Designing an antibody Fv against a bacterial HPr domain

The target was the HPr domain of the multiphosphoryl transfer protein from Escherichia coli O157:H7.

Target sequence: MLTIQFLCPLPNGLHARPAWELKEQCSQWQSEITFINHRQNAKADAKSSLALIGTGTLFNDSCSLNISGSDEEQARRVLEEYIQVRFIDS

Starting Fv, with its heavy chain (HC) and light chain (LC) each numbered sequentially: VH: QVQLVQSGAEVKKPGASVKVSCKASGYTFTNQLMNWMRQAPGQGLEWMGWIYPSDGKTKYADKFQGRVTFTLDTSISTAYMELSRLRSDDTAVYYCARGSEDSPSILAYWGQGTLVTVSS VL: DVVMTQSPLSLPVTLGQPASISCRSSQSLPPAIANKTLHWYLQKPGQSPQLLIYKASNRASGVPDRFSGSGSGTDFTLKISRVEAEDVGVYYCMQILGGIFTFGQGTKLEIK

Co-folded model of the target and the binder:
């Protein structure tokens, strides 16, 4: 299991559009991917945009993605890139 | 090996536009962000934004929003930066740069730079 | 907006002496996150910038071991244990947050 730690970079929080985009990025992998909001103690299947929205994630919340599976190393590299650069509100 | 080769120096008048090209080789062009920076004479580096060739998504620095446009021609592995309504303080060397394979936030590969001079 | 503040902006150094450059981010972050977002570049006279240190402390390929990076949270340091003539140029830190790339002002290293 590998972990990506980050602060939510979205000024308007993890609403429908960025949640859908994150779900699309996570759904490319065979690994199980769990989103964790540490402020809320909320967990979500990162392959479900509805579950992601349900975490109530706000700007600068402490978050993690936990990645576990046969492709976890490649998934971690690609998803870390996405989170750092392209996970934006427009 | 990765190479980024930029178009040649340009001289423009205030109010004109300039389009700088950055031709990529040695990697799959559509898989990597392309960043643009500039550097005025004697000044520091300034980030202008990026384009993601796979889907055309862009991010522009607030300072350039509304004046800069990033485009692509994927058939020739080339990125373009167009800056409009030029002023004398747009005189700078313009750079393209690509992230590393491991992390796109690491600007590992840089073009040679393109001098754009804006003078009346 | 993130502001990256470098100190000093001008750094004259005697050959063979150590040099130290600091970089401070206006954004407070946990160290484990902050260190992954911070990189150092060197621009030698007349050249394009080149990667020097990535993720706060990792030397890029071909960078001599007299260069080291450290830091946590908001404060980052680049050190040169023994300055050589080839080290002349402008050093930039850069931080990436929310898809925005922010450079420090640069530190010009010169041999006195």
């Amino acid at each position: 299991m590998l972990t990506i730690q980050f602060l939510c970079p979205l000024p308007n929080g993890l609403h429908a559009r960025p949640a859908w985009e994150l779900k699309e990025q996570c759904s490319q992998w065979q690994s199980e991917i769990t989103f964790i909001n540490h402020r809320q103690n909320a967990k979500a299947d990162a392959k479900s945009s509805l579950a992601l929205i349900g975490t109530g994630t706000l700007f600068n919340d402490s978050c993690s993605l936990n990645i576990s599976g046969s492709d976890e190393e490649q998934a971690r590299r690609v998803l870390e890139e996405y989170i750092q650069v392209r996970f934006i509100d427009s | 090996q990765v190479q980024l080769v930029q178009s040649g120096a340009e001289v423009k008048k205030p109010g004109a536009s300039v389009k700088v090209s950055c031709k990529a080789s040695g990697y799959t062009f559509t898989n990597q962000l392309m960043n643009w920076m500039r550097q005025a004479p004697g000044q520091g580096l300034e980030w202008m934004g990026w384009i993601y060739p796979s889907d055309g998504k862009t991010k522009y620095a607030d300072k350039f929003q509304g004046r800069v446009t990033f485009t692509l021609d994927t058939s020739i592995s080339t990125a373009y930066m167009e800056l409009s309504r030029l002023r004398s303080d747009d005189t700078a060397v313009y750079y393209c740069a690509r992230g590393s394979e491991d992390s796109p936030s690491i600007l590992a590969y840089w073009g040679q730079g393109t001098l754009v001079t804006v003078s009346s | 907006d993130v502001v990256m503040t470098q100190s000093p902006l001008s750094l004259p150094v005697t050959l063979g002496q150590p040099a130290s450059i600091s970089c401070r981010s206006s954004q407070s972050l946990p160290p484990a996150i902050a260190n992954k977002t911070l990189h150092w570049y060197l621009q030698k006279p007349g050249q394009s910038p080149q990667l020097l240190i990535y993720k706060a402390s990792n030397r890029a390929s071909g960078v001599p071991d007299r260069f080291s990076g450290s830091g946590s949270g908001t404060d980052f340091t680049l050190k040169i244990s023994r300055v050589e003539a080839e080290d002349v140029g402008v050093y930039y830190c850069m931080q990436i947050l929310g898809g925005i790339f922010t450079f420090g002002q640069g530190t010009k290293l010169e041999i006195k």

All structures and binding effects described here were computed predictions, and none was measured.

The first design, HC Lys57Tyr + LC Gly99Ala, was predicted to bind far more weakly than the start. HC Lys57, in CDR-H2, had formed a salt bridge with target Glu21, hydrogen-bonded to the backbone of Arg86 and rested against Ile88. Tyrosine lacks the charge for that bridge, but the new complex could not be modelled reliably, and neither replacement could be singled out. The start remained the working design.

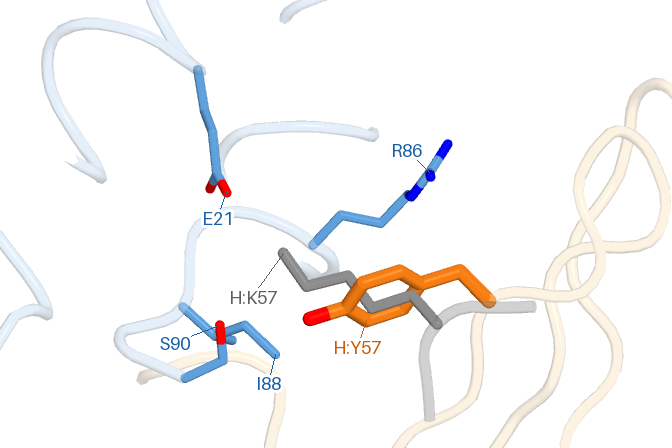
HC Lys57Tyr, with the old side chain in gray, the new one in orange, and target Glu21, Arg86, Ile88 and Ser90 in blue. Here and below, any dashes link polar atoms that lie close in one sampled model; the text follows the consensus of the predictions, so the two can differ.

With HC Ser105Pro, in CDR-H3, predicted affinity was higher. Serine had hydrogen-bonded to target Gln84, whereas proline lay against Glu81, Gln84 and Val85. Elsewhere, LC Phe101 reached target Val85 and LC Lys55 paired with target Glu80, although HC Lys57 lost its salt bridge. The ring probably suited this helical surface by adding nonpolar contact and stiffening the loop. This became the working design.

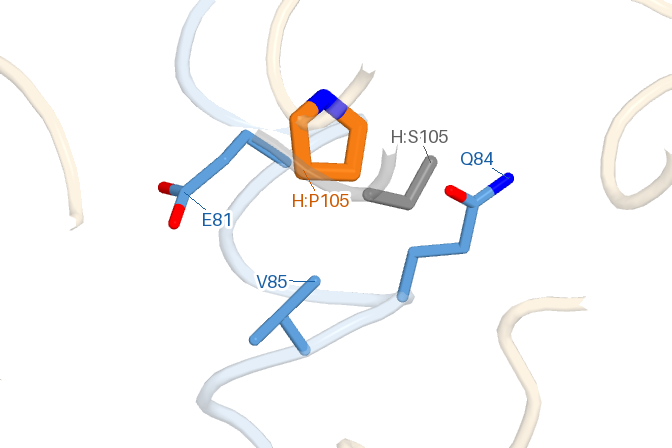
HC Ser105Pro beside target Glu81, Gln84 and Val85.

The design carrying LC Ile96Asn, in CDR-L3, was predicted to bind much more weakly. Both side chains only grazed target Gln84 and Val85, but the backbone hydrogen bond between LC Gly99 and target Gln84 disappeared, as did the bond from HC Lys57 to target Arg86. Isoleucine may have supported the loop in a way that polar asparagine could not, and it was retained.

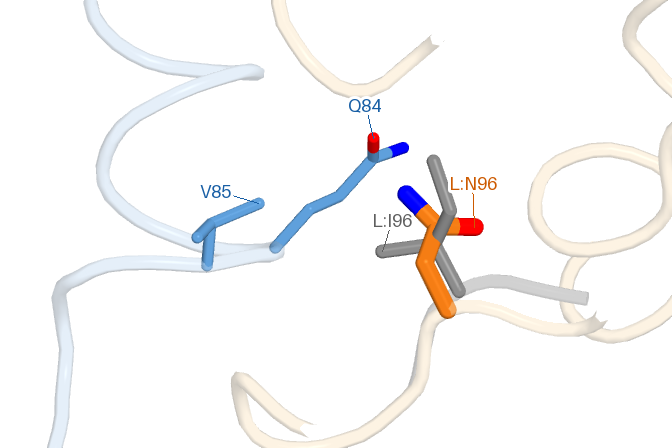
LC Ile96Asn with target Gln84 and Val85.

HC Ser103Tyr left predicted affinity about the same and was not kept. Neither residue at this CDR-H3 position made a lasting contact with the target. Salt bridges appeared from HC Lys57 to target Glu21 and from HC Asp102 to target Arg77, without a net benefit.

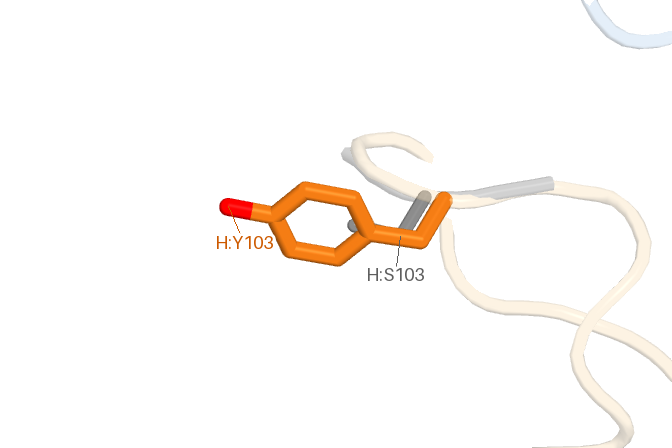
HC Ser103Tyr, with no target residue near enough to draw.

For LC Pro30Ala + LC Gly98Gln, predicted affinity was lower. In CDR-L1, alanine gave up the proline's faint contact with target Leu7. In CDR-L3, glutamine met target Pro9 and made a backbone hydrogen bond with Gln84, where glycine had hardly touched the target. The added contacts did not explain the decline, which could have come from either replacement. Both were dropped.

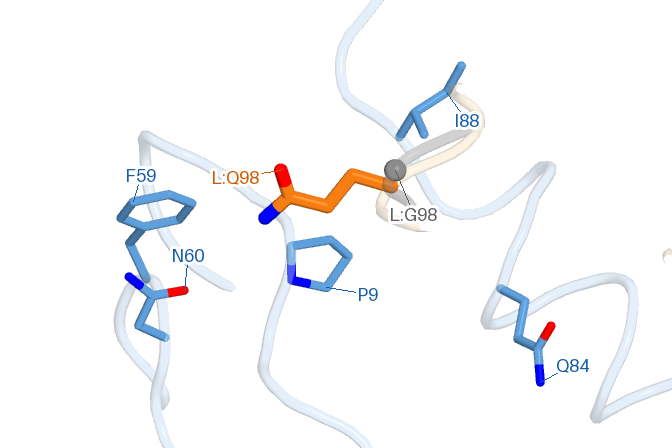
LC Gly98Gln among target Pro9, Phe59, Asn60, Gln84 and Ile88.

LC Leu97Thr made no appreciable difference to predicted binding, so leucine stayed. Either residue merely brushed target Gln84, suggesting that the interface depended little on this CDR-L3 side chain.

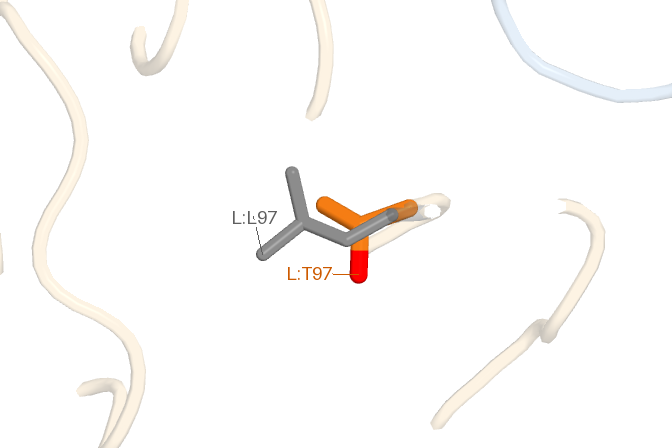
LC Leu97Thr, with no target residue within drawing range.

The LC Thr37Leu design was predicted to bind more tightly. Threonine at this CDR-L1 position had made no steady contact, while leucine settled against target Gln84. The longer side chain probably closed a gap, since even a polar residue such as glutamine offers methylene groups for nonpolar contact. The replacement joined HC Ser105Pro in the working design.

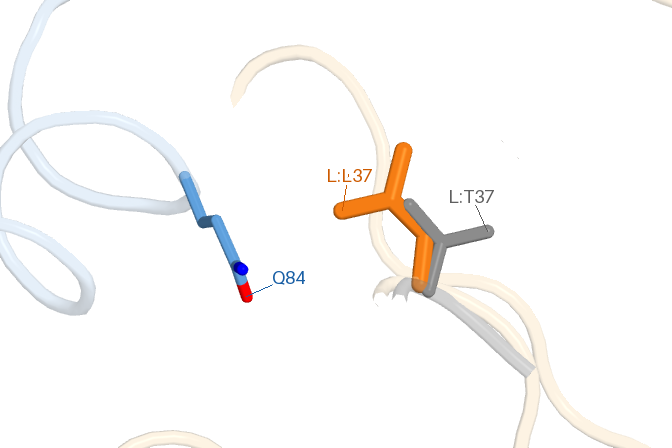
LC Thr37Leu next to target Gln84.

After HC Trp50Ser, predicted affinity was far lower. The CDR-H2 tryptophan had covered target Val85, Arg86 and Ile88, and serine held none of them. A new salt bridge between HC Asp55 and target Arg86 did not compensate, and HC Lys57 now sat close to that arginine's like charge. The broad indole ring appeared to be an anchor, and it stayed.

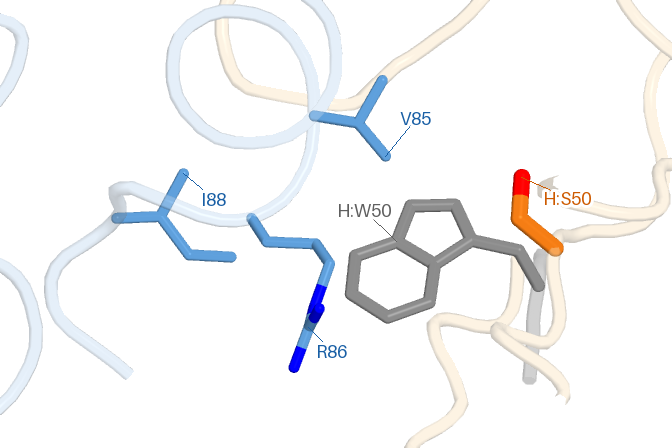
HC Trp50Ser facing target Val85, Arg86 and Ile88.

HC Pro104Leu + LC Gly98Arg gave a higher predicted affinity. The CDR-H3 leucine kept the proline's contact with target Glu81 and extended to Val78. The CDR-L3 arginine lay against target Pro9 and Phe59, beyond the reach of glycine. Arginine's long chain and flat guanidinium group can fit well against rings, and leucine is a natural partner for valine, so either could have contributed. Both entered the working design.

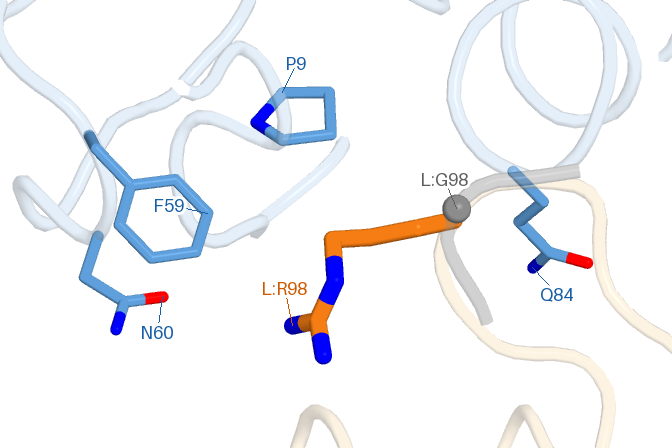
LC Gly98Arg with target Pro9, Phe59, Asn60 and Gln84.

The design with HC Lys57Arg + HC Glu101Gln was predicted to bind more weakly and was set aside. Arginine formed a salt bridge with target Glu21 but lost the lysine's hold on the Arg86 backbone and Ile88. HC residue 101 stayed in marginal contact with target Arg77. HC Ser103 gained hydrogen bonds, while HC Trp50 and HC Leu104 lost contacts. Positive charge alone may not have sufficed at HC position 57, though the paired replacement left this uncertain.

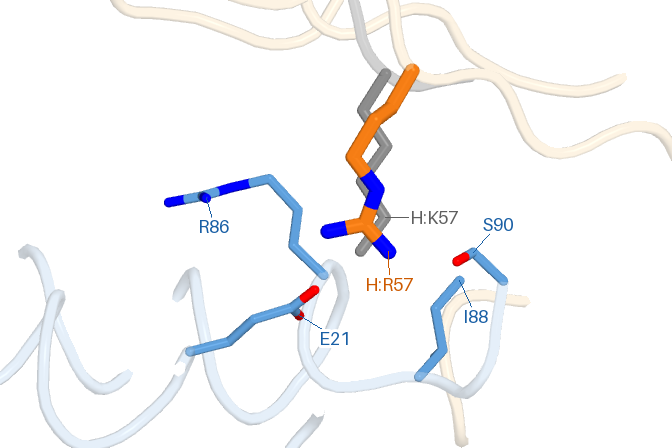
HC Lys57Arg near target Glu21, Arg86, Ile88 and Ser90.

With HC Trp50Arg + HC Lys57Leu, predicted affinity was much lower. Arginine touched target Val85 and hydrogen-bonded to its backbone, but did not cover Arg86 and Ile88 as tryptophan had. Leucine kept none of the lysine's contacts, and HC Leu104 and HC Pro105 came away from target Glu81. Losing the CDR-H2 grip on target Arg86 and Ile88 was a likely cause, and neither replacement was kept.

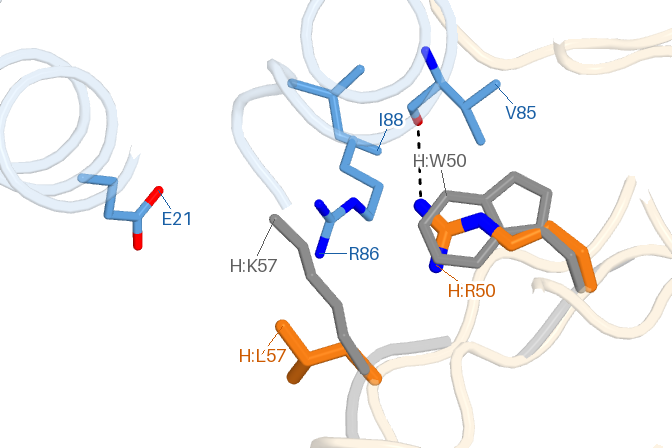
HC Trp50Arg + HC Lys57Leu with target Glu21, Val85, Arg86 and Ile88.

HC Glu101Asp was predicted to bind about as tightly as the working design and was not adopted. The shorter acid lost a glancing contact with target Arg77. Nearby, HC Leu104 moved from target Val78 and Glu81 to Glu80 and Gln84, suggesting that CDR-H3 had several comparable ways to sit on the helix.

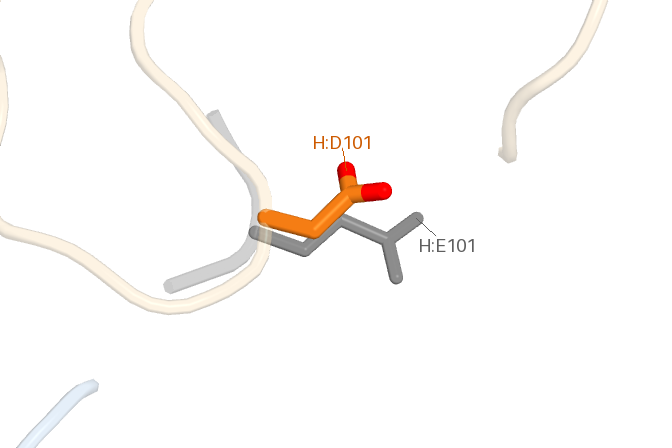
HC Glu101Asp, with no target residue close enough to show.

HC Tyr52Trp + LC Leu29Tyr lowered predicted affinity. Tryptophan leaned on target Arg86 as HC Tyr52 had, and the new CDR-L1 tyrosine made fuller contact with target Leu7. LC Arg98 also gained a hydrogen bond to target Asn60. These contacts offered no clear reason for the loss, and the pair was discarded.

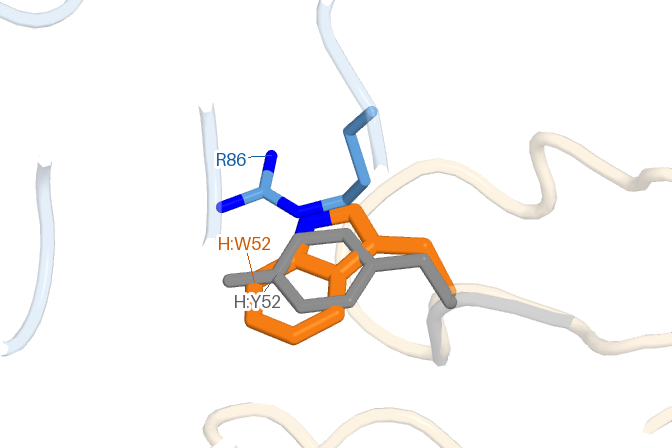
HC Tyr52Trp against target Arg86.

Under HC Glu101Trp, predicted affinity was essentially unchanged. Despite its size, tryptophan only skimmed target Gln74 and Arg77, much as glutamate had skimmed Arg77. This CDR-H3 position seemed too peripheral for charge or bulk to count, and glutamate remained.

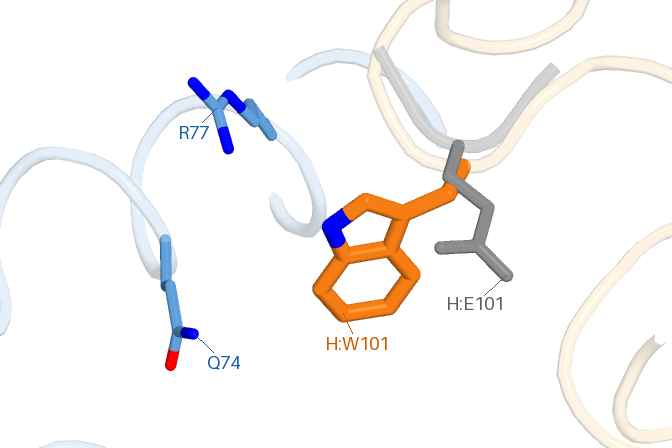
HC Glu101Trp beside target Gln74 and Arg77.

The LC Arg98Leu design was predicted to bind far more weakly. Leucine still met target Pro9 but not Phe59. Across the interface, HC Trp50 and HC Lys57 both lost target Ile88, and the lysine's hydrogen bond to the Arg86 backbone broke. This single replacement indicated that the arginine mattered in its own right, perhaps by helping to seat the whole Fv, and it was retained.

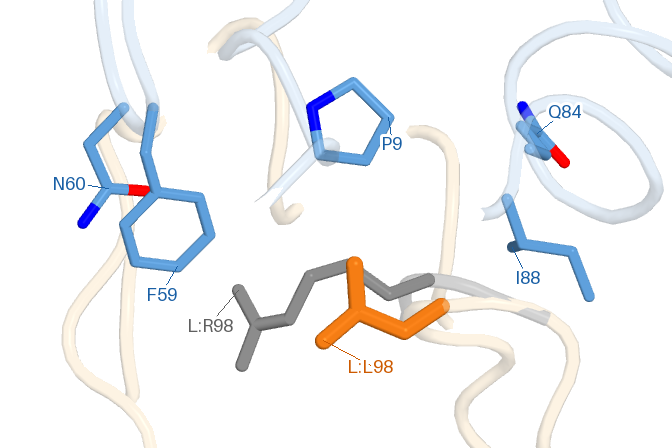
LC Arg98Leu among target Pro9, Phe59, Asn60, Gln84 and Ile88.

LC Gly99Ala, this time alone, gave a lower predicted affinity. Alanine preserved the backbone hydrogen bond with target Gln84 and added contact with Val85, and HC Ser103 gained contacts too. However, HC Trp50 lost target Arg86, and HC Lys57 lost both Arg86 and Ile88. Even a methyl group may have shifted the target away from CDR-H2, so the working design kept glycine.

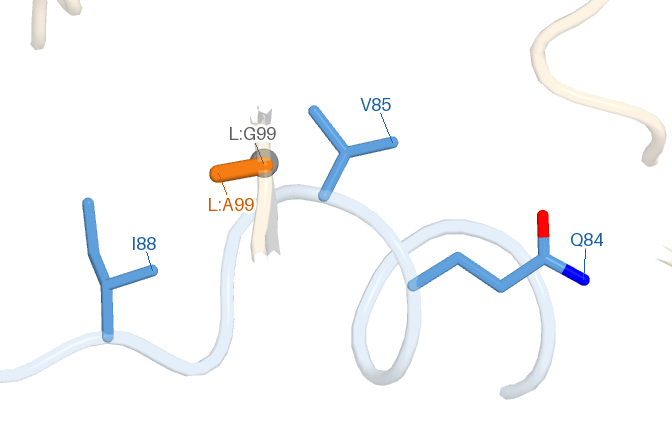
LC Gly99Ala with target Gln84, Val85 and Ile88.

For LC Ile33Met, predicted binding stayed about level, and the replacement was not carried forward. Methionine covered target Gln5, Phe6 and Leu7 just as isoleucine had, so either hydrophobic side chain seemed to suit this strand. LC Lys36 gained a salt bridge with target Glu80, while LC Arg98 lost target Phe59, a hint that this contact alone did not account for the arginine's value.

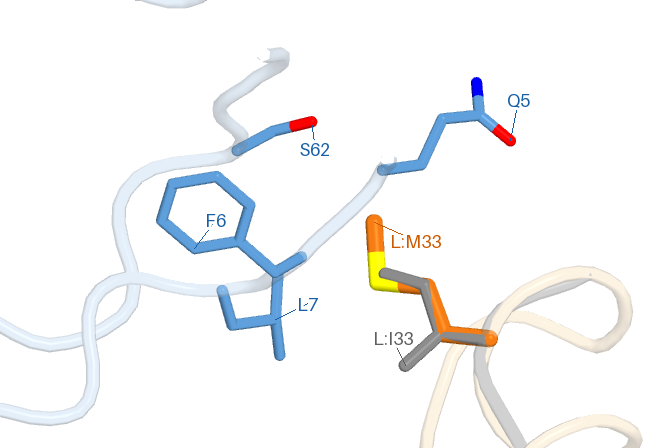
LC Ile33Met along target Gln5, Phe6, Leu7 and Ser62.

LC Lys55Gln, in CDR-L2, had little effect on predicted affinity and was not kept. Lysine had formed a salt bridge with target Glu80 while lying near the positive charge of Arg76. Glutamine engaged neither, so an attraction and a repulsion were removed together and may have roughly cancelled.

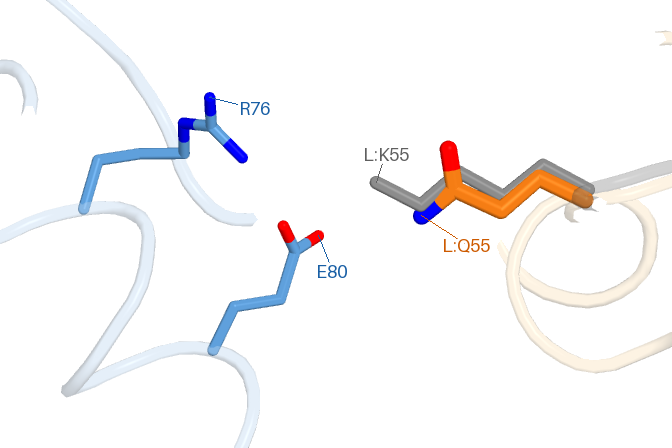
LC Lys55Gln near target Arg76 and Glu80.

The best design overall combined HC Pro104Leu + HC Ser105Pro + LC Thr37Leu + LC Gly98Arg. It was predicted to bind far more tightly than the start, and its interface was modelled with confidence.

Final sequence: VH: QVQLVQSGAEVKKPGASVKVSCKASGYTFTNQLMNWMRQAPGQGLEWMGWIYPSDGKTKYADKFQGRVTFTLDTSISTAYMELSRLRSDDTAVYYCARGSEDSLPILAYWGQGTLVTVSS VL: DVVMTQSPLSLPVTLGQPASISCRSSQSLPPAIANKLLHWYLQKPGQSPQLLIYKASNRASGVPDRFSGSGSGTDFTLKISRVEAEDVGVYYCMQILRGIFTFGQGTKLEIK

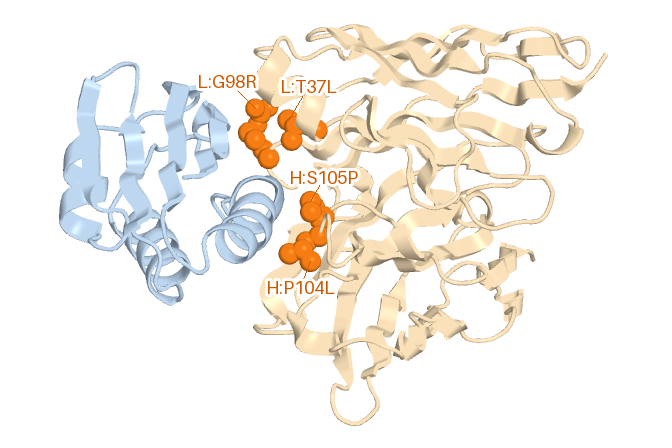
The whole final complex, with the target in pale blue, the binder in pale orange and the side chains that differ from the start as orange spheres.

Taken together, the predictions favored a binder that enclosed target Gln84, Val85, Arg86 and Ile88. On the heavy chain, this meant a broad aromatic ring at HC Trp50, flanked by HC Leu33 and HC Tyr52, with HC Lys57 reaching the target's Arg86 backbone and Ile88. Every design that replaced this lysine fared worse, although each also carried another replacement. On the light chain, LC Leu37 and the backbone of LC Gly99 held target Gln84, while LC Phe101 met target Val85.

Around that center, the predictions favored proline at HC position 105 against the target helix and arginine at LC position 98 near target Pro9 and Phe59. Isoleucine and methionine served about equally at LC position 33, over the target strand. HC Leu104 added nonpolar contact with the helix, but its own contribution was never isolated. HC positions 101 and 103 and LC positions 55 and 97 tolerated the single replacements tried without benefit.

The predictions argued against shrinking HC Trp50, making LC Ile96 polar, exchanging LC Arg98 for leucine or adding a side chain at LC Gly99. Extra salt bridges and hydrogen bonds were unreliable guides to predicted affinity, especially when they came at the expense of the CDR-H2 contacts with target Arg86 and Ile88.